Designing an antibody against molybdenum cofactor guanylyltransferase

The target is molybdenum cofactor guanylyltransferase from Alphaproteobacteria, possibly a single domain of it: MIGCVLLAGGKSSRMNSVDKTLLEIYGHSLLSIILNKLELDKNKIVLNTNREPEIFKQYKLNIIKDSLPNHQGPLAGILSGLEWFDKQNMNFEWIVSIPIDTPFFPKNLIRKLYDETIKKNKLIGVAKSNGRNHPVFSIWHISIKKPLIKALNSNIRKIDLFTKTYTPVEVEFKSSVDQFFNINTPEDLEIAKKMYKESHL

The starting design is an antibody Fv, numbered sequentially along each chain: VH: EVHLVESGGGLVQPGRSLRLSCAASGFIFSSYFMHWVRQAPGKGLEWVSDISQDGYYTGYADSVKGRFTVSRDNAKNSLYLQMNSLRGEDTAIYYCAKETPEGPPGPYDGMGVWGQGTTVTVSS VL: DIQMTQSPILLSASVGDRVTITCRASQSVFKFFNWYQQRTNGSPRLLIYAASTLHSGVPSRFSGSGSGTDFTLTINSLQPDDEADYYCQQDQGSSPSTFGAGTRLEIK

Backbone model:
Amino acid sequence: MIGCVLLAGGKSSRMNSVDKTLLEIYGHSLLSIILNKLELDKNKIVLNTNREPEIFKQYKLNIIKDSLPNHQGPLAGILSGLEWFDKQNMNFEWIVSIPIDTPFFPKNLIRKLYDETIKKNKLIGVAKSNGRNHPVFSIWHISIKKPLIKALNSNIRKIDLFTKTYTPVEVEFKSSVDQFFNINTPEDLEIAKKMYKESHL
Amino acid sequence: EVHLVESGGGLVQPGRSLRLSCAASGFIFSSYFMHWVRQAPGKGLEWVSDISQDGYYTGYADSVKGRFTVSRDNAKNSLYLQMNSLRGEDTAIYYCAKETPEGPPGPYDGMGVWGQGTTVTVSS
Amino acid sequence: DIQMTQSPILLSASVGDRVTITCRASQSVFKFFNWYQQRTNGSPRLLIYAASTLHSGVPSRFSGSGSGTDFTLTINSLQPDDEADYYCQQDQGSSPSTFGAGTRLEIK
């Protein structure tokens, strides 16, 4: 069974301290765009955020914080997801991480990450597009939990530094549209609005 | 020199408690996962428990879950095993063990250093 | 839990022989897999971790292979001091760690 952890931990000063989870494109929050695209049961999705859960009450998601109080970044969020799904007694074996600042990712993201990673018999798969890895878009076998705890407690923060020791599958996604466009600045938000309107995402 | 010394074993009646200790020296204790492994007389090895560097994450074998509690005191370079509700089948030599070198870039570890063990006998 | 089936239970061989011990996991453990040696009245000693990585101070006549479910420990050119019990172990992390039942290696 495949679970999904949505990563909302990053803050950007270039957005004037505005929480990226609250940004909207033509009245649609980034989170709502992502949830509609995923089409998953809510029991297979967890939101990793440091914000108050009441802000996200309307989405009816399970909401978790980072498990290790002195660690930040995508690895800490991924660990929180691995732990949460491991406890659910529903035999979650694989966890996909998705950052919420990148709402236009391919609809087949989870399926393709899973299929290619299983085919290559690897513990980790990462998305690749136009010659560039997008390591926060990744799939993780549940057995990575303990090694990840060890790495974080040894001050490894960079996701690429951790994943390379597992020789992850680089899963190629081809499109004429930049499906991995992330929203970090007000200029990025204007580009995203144009992308949304043109593609009817 | 890396050195692990277990203590606190002894003869105890069923249903009673014991607390084992493991004194560590020669390495940065707080940088490593630590383990408890036991061996019943004439039998093979049985993993009992592990604990993360900061003590936040712990694991237990099903045979001891709910009865045994692993802990560590990094200021004292010490690992502990609190054993409650002891049973005859808990009779064994108990070893503490240190994992091999710190994580990156080696994602897989074994128990690289072992103590000499302390004997627990549970008998009525 | 993950069962580790180790064979043979007892192995008898002569100095200089090449011997193999096998271990099968009931489900994939990837490379979260280790081999240990225990001499009579001694503590366990790590030989191989990560399925095939030789631990520091272990002679190169020891080697490990496999991944997933099927693993092999090989001893080339058996020495008298290799008389011991040998244990495989999985430490996959999402379940409790488990050992095989052991293999007694006797030198003729």
């Amino acid at each position: 069974m495949i679970g999904c952890v949505l990563l909302a931990g990053g803050k950007s000063s270039r957005m004037n301290s505005v929480d990226k989870t609250l940004l909207e494109i033509y009245g649609h929050s980034l989170l709502s765009i992502i949830l509609n695209k995923l089409e998953l049961d809510k029991n297979k999705i967890v939101l990793n955020t440091n914000r108050e859960p009441e802000i996200f009450k309307q989405y009816k998601l399970n909401i978790i914080k980072d498990s290790l109080p002195n660690h930040q970044g995508p690895l800490a969020g991924i660990l929180s997801g691995l732990e949460w799904f491991d406890k659910q007694n529903m035999n979650f074996e694989w966890i996909v991480s998705i950052p919420i600042d990148t709402p236009f990712f391919p609809k087949n993201l989870i399926r393709k990450l899973y299929d290619e990673t299983i085919k290559k018999n690897k513990l980790i798969g990462v998305a690749k597009s136009n010659g560039r890895n997008h390591p926060v878009f990744s799939i993780w076998h549940i057995s990575i939990k303990k090694p990840l705890i060890k790495a974080l407690n040894s001050n490894i923060r960079k996701i690429d530094l951790f994943t390379k020791t597992y020789t992850p599958v680089e899963v190629e996604f081809k499109s004429s549209v930049d499906q991995f466009f992330n929203i970090n600045t007000p200029e990025d938000l204007e580009i995203a609005k144009k992308m949304y309107k043109e593609s009817h995402l | 020199e890396v050195h692990l010394v277990e203590s606190g074993g002894g003869l105890v009646q069923p249903g009673r408690s014991l607390r084992l200790s493991c004194a560590a020296s020669g390495f940065i204790f707080s940088s490593y996962f630590m383990h408890w492994v036991r061996q019943a007389p004439g039998k093979g090895l049985e993993w009992v428990s592990d604990i993360s560097q900061d003590g936040y994450y712990t694991g237990y074998a099903d045979s001891v879950k709910g009865r045994f509690t692993v802990s560590r005191d990094n200021a004292k370079n010490s690992l502990y095993l609190q054993m409650n509700s002891l049973r005859g089948e808990d009779t064994a030599i108990y070893y503490c063990a240190k994992e091999t070198p710190e994580g990156p870039p080696g994602p897989y570890d074994g128990m690289g250093v072992w103590g000499q063990g302390t004997t627990v006998t549970v008998s009525s | 839990d993950i069962q580790m089936t180790q064979s043979p239970i007892l192995l008898s061989a002569s100095v200089g022989d090449r011997v193999t011990i096998t271990c099968r996991a009931s489900q994939s453990v990837f490379k979260f897999f280790n081999w240990y040696q225990q001499r009579t009245n001694g503590s366990p000693r790590l030989l191989i971790y990560a399925a095939s990585t030789l631990h520091s101070g272990v002679p190169s006549r020891f080697s490990g292979s496999g991944s997933g479910t099927d693993f092999t420990l090989t001893i080339n050119s058996l020495q008298p001091d290799d008389e011991a019990d040998y244990y495989c172990q999985q430490d996959q992390g999402s379940s409790p760690s488990t050992f095989g039942a052991g293999t007694r290696l006797e030198i003729k």

The site centers on a largely helical stretch of the target from Ile142 to Ser154, which includes the positively charged Lys146 and Lys150. Around it lie the Ser67 to Pro69 loop, Leu123, His141 and Tyr166. Residues labeled heavy-chain or light-chain belong to the antibody, and all others to the target. Every structure and every change in binding here comes from computation, not experiment. Each candidate is built on the current lead, initially the starting design, and compared with it.

Mutating heavy-chain tyrosine 108 to histidine is predicted to impair binding greatly. The tyrosine, in CDR-H3, only grazes Leu123 and Tyr166, yet with histidine no reliable complex emerges. Such light contact hardly explains the loss, though the larger ring may help support the loop.

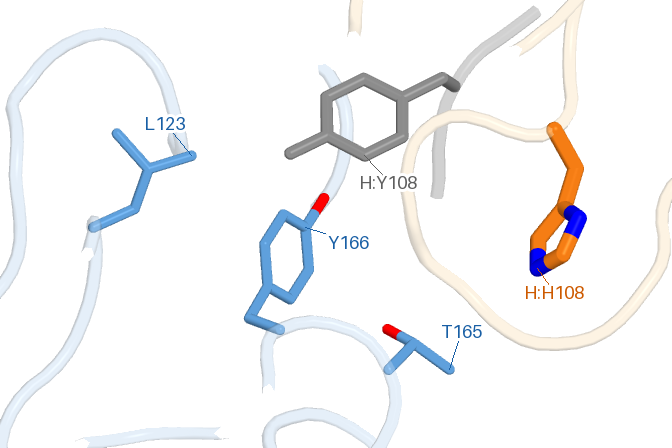
Heavy-chain tyrosine 108 to histidine near the target's Leu123, Thr165 and Tyr166, with the old side chain gray, the new one orange and target residues blue. Here and below, any dashes link polar atoms that lie close in one sampled model; the discussion ignores those that don't recur across predictions.

The next candidate changes heavy-chain phenylalanine 33 to aspartate and light-chain phenylalanine 30 to glutamine, and comes out far behind in the prediction. The heavy-chain ring, in CDR-H1, rests on Lys146, Ile149 and Lys150, and the light-chain ring, in CDR-L1, on Leu123 and His141. The candidate has no dependable placement on the target. Polar replacements plausibly give up hydrophobic packing, but this pair cannot apportion the blame.

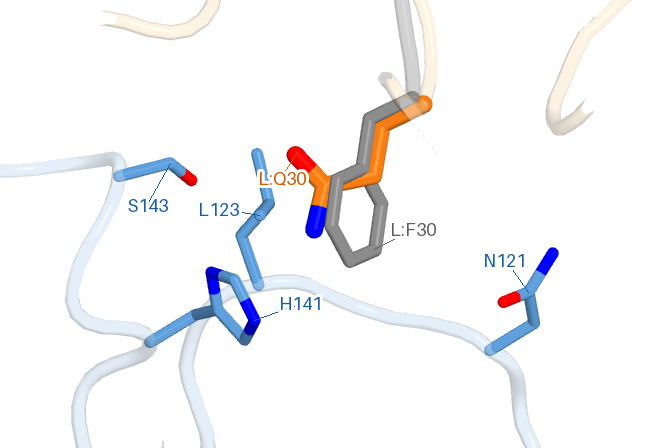
Light-chain phenylalanine 30 to glutamine, overlaid on the earlier pose, with the target's Asn121, Leu123, His141 and Ser143.

Heavy-chain tyrosine 56 to arginine, together with light-chain glutamine 92 to asparagine, is predicted to improve binding. In CDR-H2, the arginine keeps the tyrosine's hydrogen bond to the Ser67 backbone, while its packing shifts from Ser67 to Pro69. In CDR-L3, the shorter asparagine still sits against Ser143. Elsewhere, light-chain Gly93 gains a backbone-to-backbone hydrogen bond with Ser143, and heavy-chain Pro105 meets Ile156. The loops may be seating better, although neither mutation can be credited alone. This becomes the current lead.

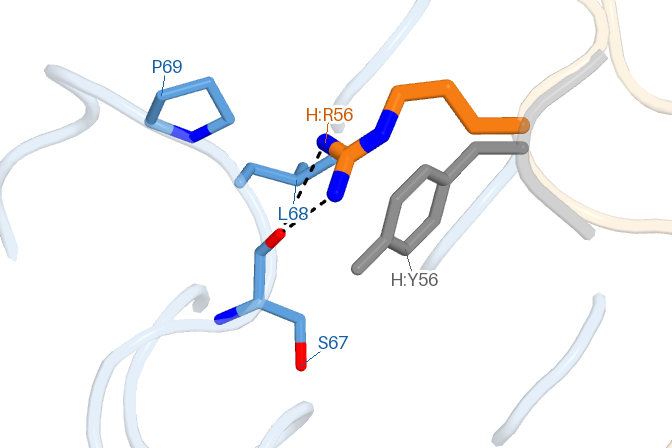
Heavy-chain tyrosine 56 to arginine beside the target's Ser67, Leu68 and Pro69.

With heavy-chain serine 30 to aspartate, predicted binding is essentially unchanged. Neither residue makes lasting contact from this CDR-H1 position, so the added charge presumably finds no partner. The mutation is not kept.

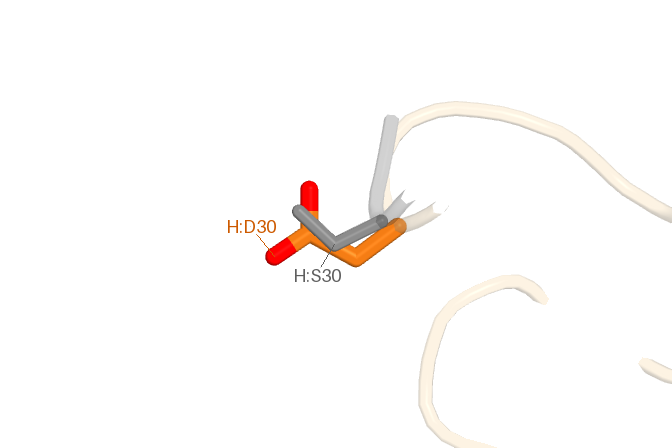
Heavy-chain serine 30 to aspartate, with no target residue close enough to draw.

For heavy-chain proline 105 to glutamate, the predicted effect is negative. The CDR-H3 proline nestles against Ala151 and Ile156, whereas glutamate holds no contact. Heavy-chain Glu99 gains a salt bridge to Lys146, but the hydrogen bonds from heavy-chain Gln53 to the Lys150 backbone and from light-chain Gly93 to Ser143 disappear. A compact nonpolar ring seems to suit this patch better than a charge.

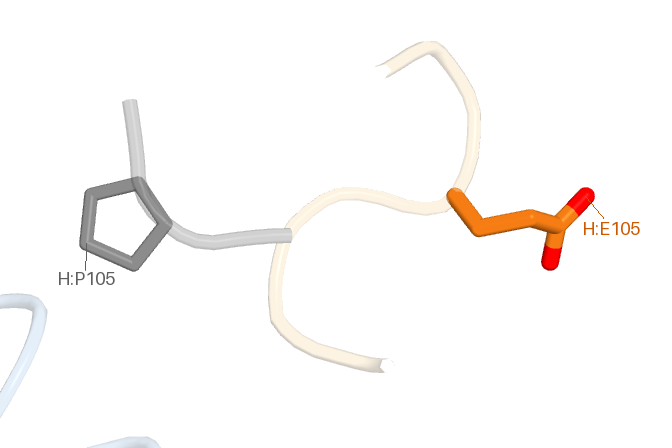
Heavy-chain proline 105 to glutamate, with the old binder overlaid on the new pose and no target residue close enough to draw.

A candidate carrying heavy-chain tyrosine 32 to leucine and light-chain serine 95 to glycine is expected to be a weaker binder. Heavy-chain position 32, in CDR-H1, has no persistent contact before or after. In CDR-L3, the serine has none either, and the glycine merely brushes Lys146. The contacts leave this result unexplained.

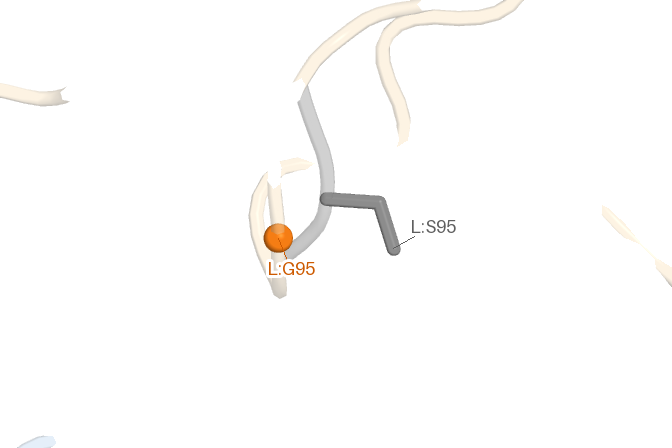
Light-chain serine 95 to glycine, with no target residue near enough to show.

When heavy-chain glycine 106 to leucine is combined with heavy-chain tyrosine 108 to isoleucine, predicted binding is much weaker. In the current lead, the glycine just reaches Tyr166 and the tyrosine lies against Leu123. The candidate yields no trustworthy complex. Leucine may crowd a tight part of CDR-H3, and losing the tyrosine is also suspect, given the histidine result.

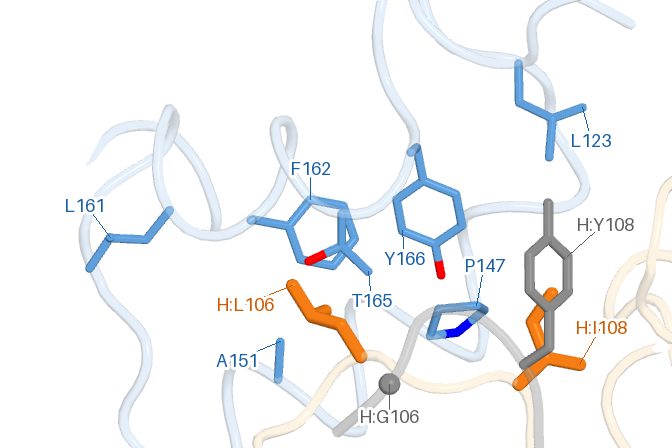
Heavy-chain glycine 106 to leucine and tyrosine 108 to isoleucine, amid target residues including Leu123, Pro147, Thr165 and Tyr166.

Heavy-chain proline 105 to glycine comes out behind in the prediction. Packing against Ala151 and Ile156 gives way to a faint touch on Lys150 and Ala151. Heavy-chain Pro104 picks up Ser154, but light-chain Gly93 again loses its hydrogen bond to Ser143. Since both glutamate and glycine fall short, proline probably contributes through its nonpolar ring, its stiff backbone, or both.

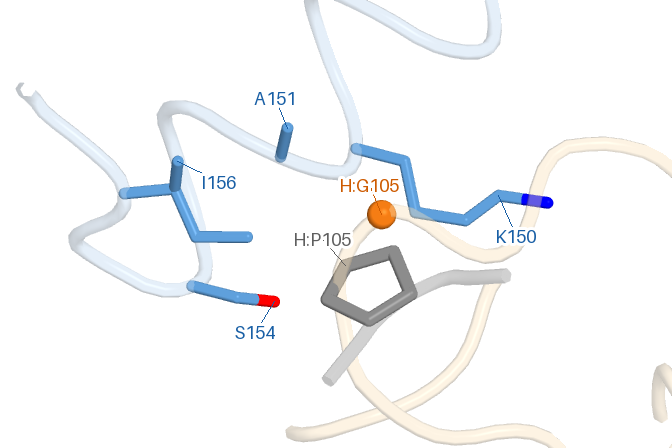
Heavy-chain proline 105 to glycine beside the target's Lys150, Ala151, Ser154 and Ile156.

Pairing heavy-chain tyrosine 32 to leucine with light-chain glycine 93 to serine is predicted to impair binding. The leucine again stays clear of the target. Where glycine makes its backbone bond with Ser143, serine hydrogen-bonds to the backbones of Ile142 and Ser143 and presses against Ser143 and Lys146. Richer contact therefore does not guarantee a better prediction. The leucine, shared with an earlier weaker candidate, could be responsible, but it is never tested alone.

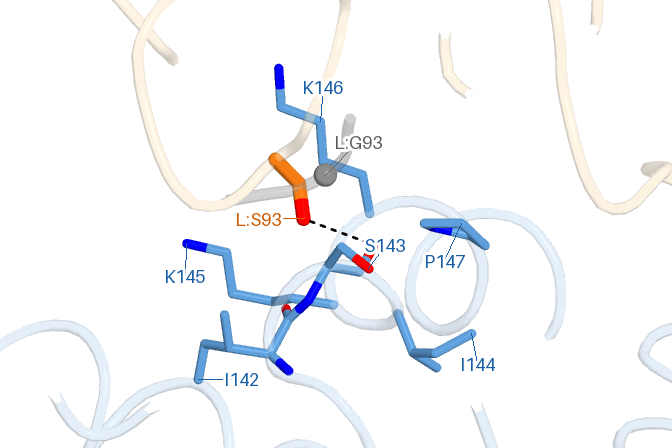
Light-chain glycine 93 to serine along the target's Ile142 to Pro147.

Heavy-chain phenylalanine 33 to serine, made with light-chain phenylalanine 30 to leucine, has a strongly negative predicted effect. The rings covering Lys146, Ile149 and Lys150 on one side and Leu123 and His141 on the other are gone, and no convincing pose remains. Leucine preserves hydrophobic character, but the accompanying serine prevents us from judging whether that would suffice.

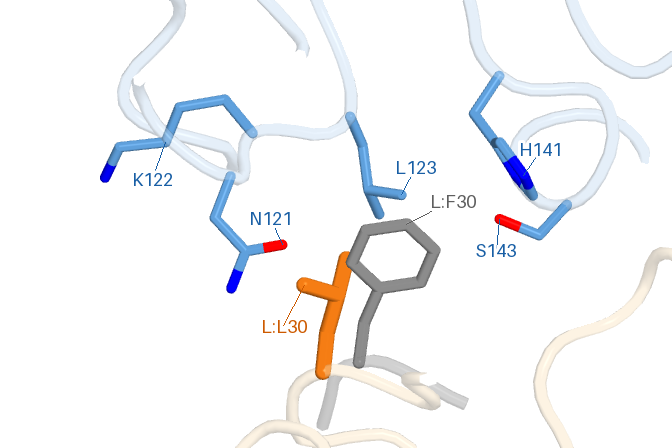
Light-chain phenylalanine 30 to leucine, superimposed on the earlier pose, near the target's Leu123, His141 and Ser143.

With heavy-chain aspartate 54 to phenylalanine, the design comes out ahead in the prediction. The CDR-H2 aspartate scarcely reaches Asn153, while phenylalanine packs against it. A flat ring can lie over an amide side chain, so even a polar target residue can offer a packing surface, which likely explains the gain. This candidate becomes the current lead.

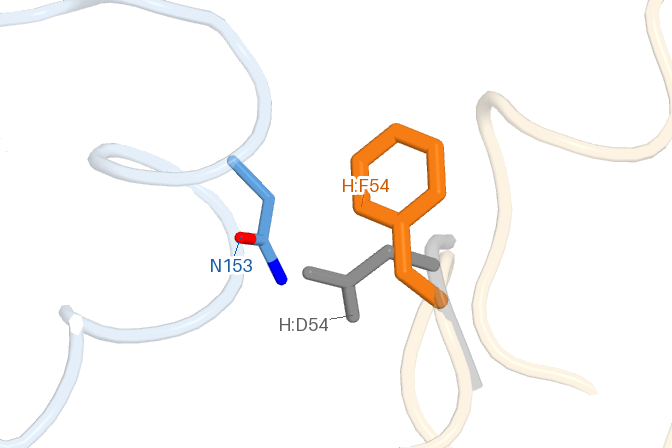
Heavy-chain aspartate 54 to phenylalanine next to the target's Asn153.

Changing heavy-chain phenylalanine 54 to arginine weakens predicted binding. Contact with Asn153 becomes marginal again, and heavy-chain Tyr57 no longer leans on Lys146. Residues of either charge trail phenylalanine here, suggesting that neutral packing is what helps. The phenylalanine stays.

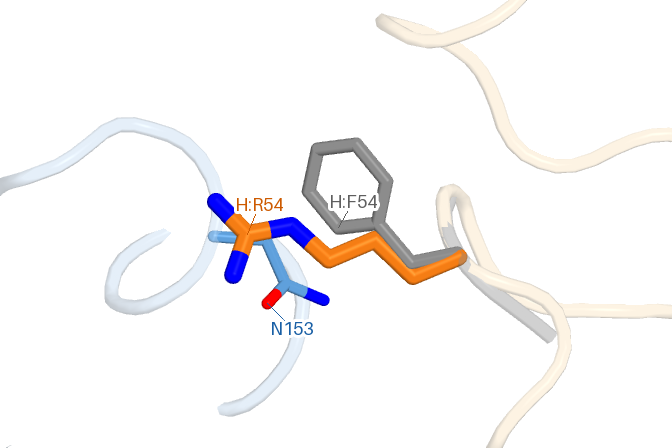
Heavy-chain phenylalanine 54 to arginine next to the target's Asn153.

Light-chain aspartate 91 to glutamine gives what is expected to be a weaker binder. The CDR-L3 aspartate forms a salt bridge with Lys146, and the neutral glutamine finds no stable partner. Heavy-chain Tyr57 also leaves Lys146, packing against and hydrogen-bonding to Glu83 instead. That exchange apparently cannot make up for the lost charge pair.

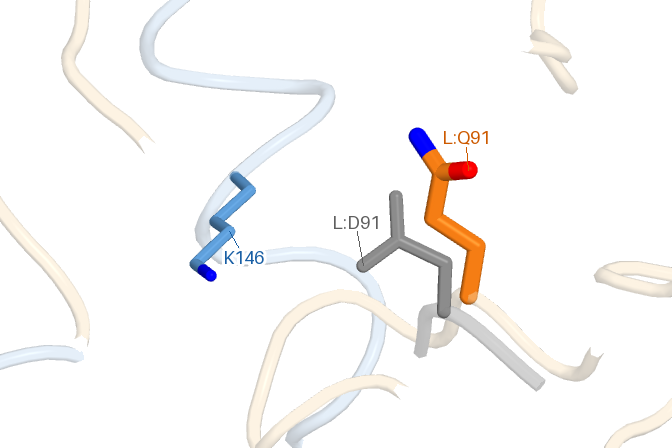
Light-chain aspartate 91 to glutamine beside the target's Lys146.

Heavy-chain phenylalanine 33 to glutamate, alongside heavy-chain glutamate 99 to tryptophan, is predicted to impair binding severely. The ring over Lys146, Ile149 and Lys150 and the CDR-H3 salt bridge to Lys150 are removed together, and the complex can no longer be modelled with confidence. An acid and an aromatic are both still present, so their exact placement seems to matter, though their separate effects are unknown.

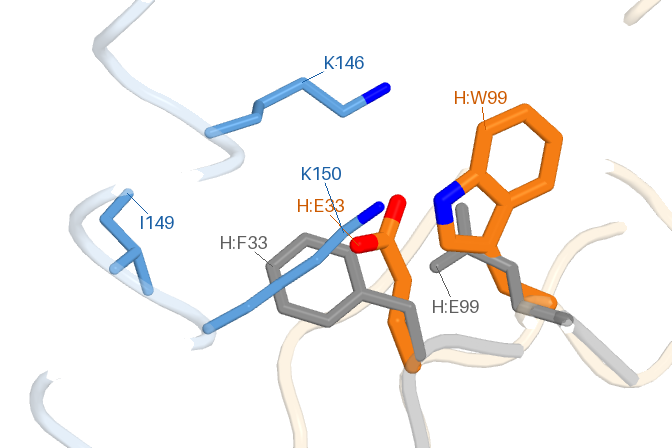
Heavy-chain phenylalanine 33 to glutamate and glutamate 99 to tryptophan, overlaid on the earlier pose, with the target's Lys146, Ile149 and Lys150.

For light-chain phenylalanine 30 to glutamine on its own, predicted binding is far weaker. Without the ring against Leu123 and His141, no credible pose is found. This mutation is thus sufficient for a large loss, probably because a flexible amide covers that patch poorly. It also means that the earlier pair containing it says little about heavy-chain Phe33.

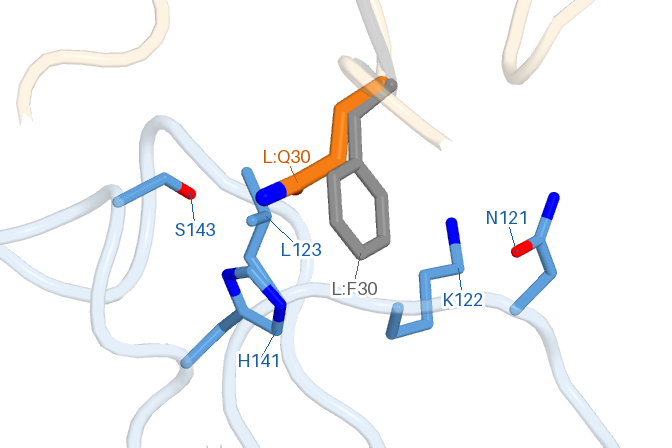
Light-chain phenylalanine 30 to glutamine, set on the earlier pose, among the target's Asn121, Lys122, Leu123, His141 and Ser143.

The best design overall carries heavy-chain aspartate 54 to phenylalanine, heavy-chain tyrosine 56 to arginine and light-chain glutamine 92 to asparagine. It is expected to be a much stronger binder than the starting design, and its interface is modelled with confidence.

Its sequence is: VH: EVHLVESGGGLVQPGRSLRLSCAASGFIFSSYFMHWVRQAPGKGLEWVSDISQFGRYTGYADSVKGRFTVSRDNAKNSLYLQMNSLRGEDTAIYYCAKETPEGPPGPYDGMGVWGQGTTVTVSS VL: DIQMTQSPILLSASVGDRVTITCRASQSVFKFFNWYQQRTNGSPRLLIYAASTLHSGVPSRFSGSGSGTDFTLTINSLQPDDEADYYCQQDNGSSPSTFGAGTRLEIK

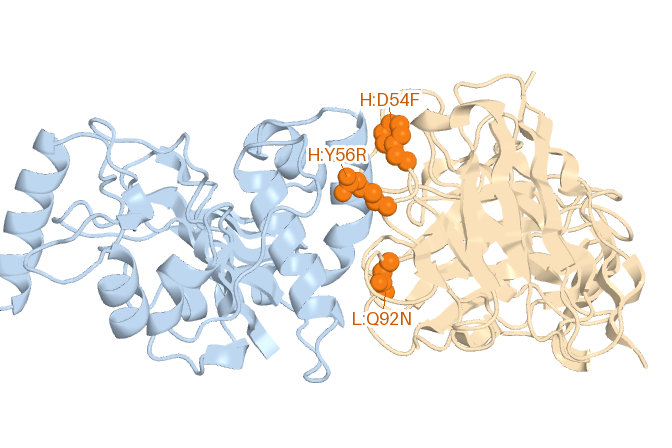
The whole final complex, with the target pale blue, the binder pale orange and side chains that differ from the start as orange spheres.

The predictions favor a binder that meets the target's lysines with well-placed acids: light-chain Asp91 and heavy-chain Asp50 at Lys146, and heavy-chain Glu99 and Asp109 at Lys150. Of these, only light-chain Asp91 is tested alone. Around them, they favor aromatic rings, with light-chain Phe30 on Leu123 and His141, heavy-chain Tyr108 on Leu123 and Tyr166, and heavy-chain Phe54 on Asn153. Heavy-chain Phe33 over Ile149 and the lysines looks worth keeping, although it is only ever changed in pairs.

They also favor proline at heavy-chain 105, and heavy-chain Arg56 with light-chain Asn92, a combination that comes with a backbone bond from light-chain Gly93 to Ser143. The changes to avoid, on these predictions, are trading the contacting rings for polar side chains, putting a charge at heavy-chain 54 and neutralizing light-chain Asp91.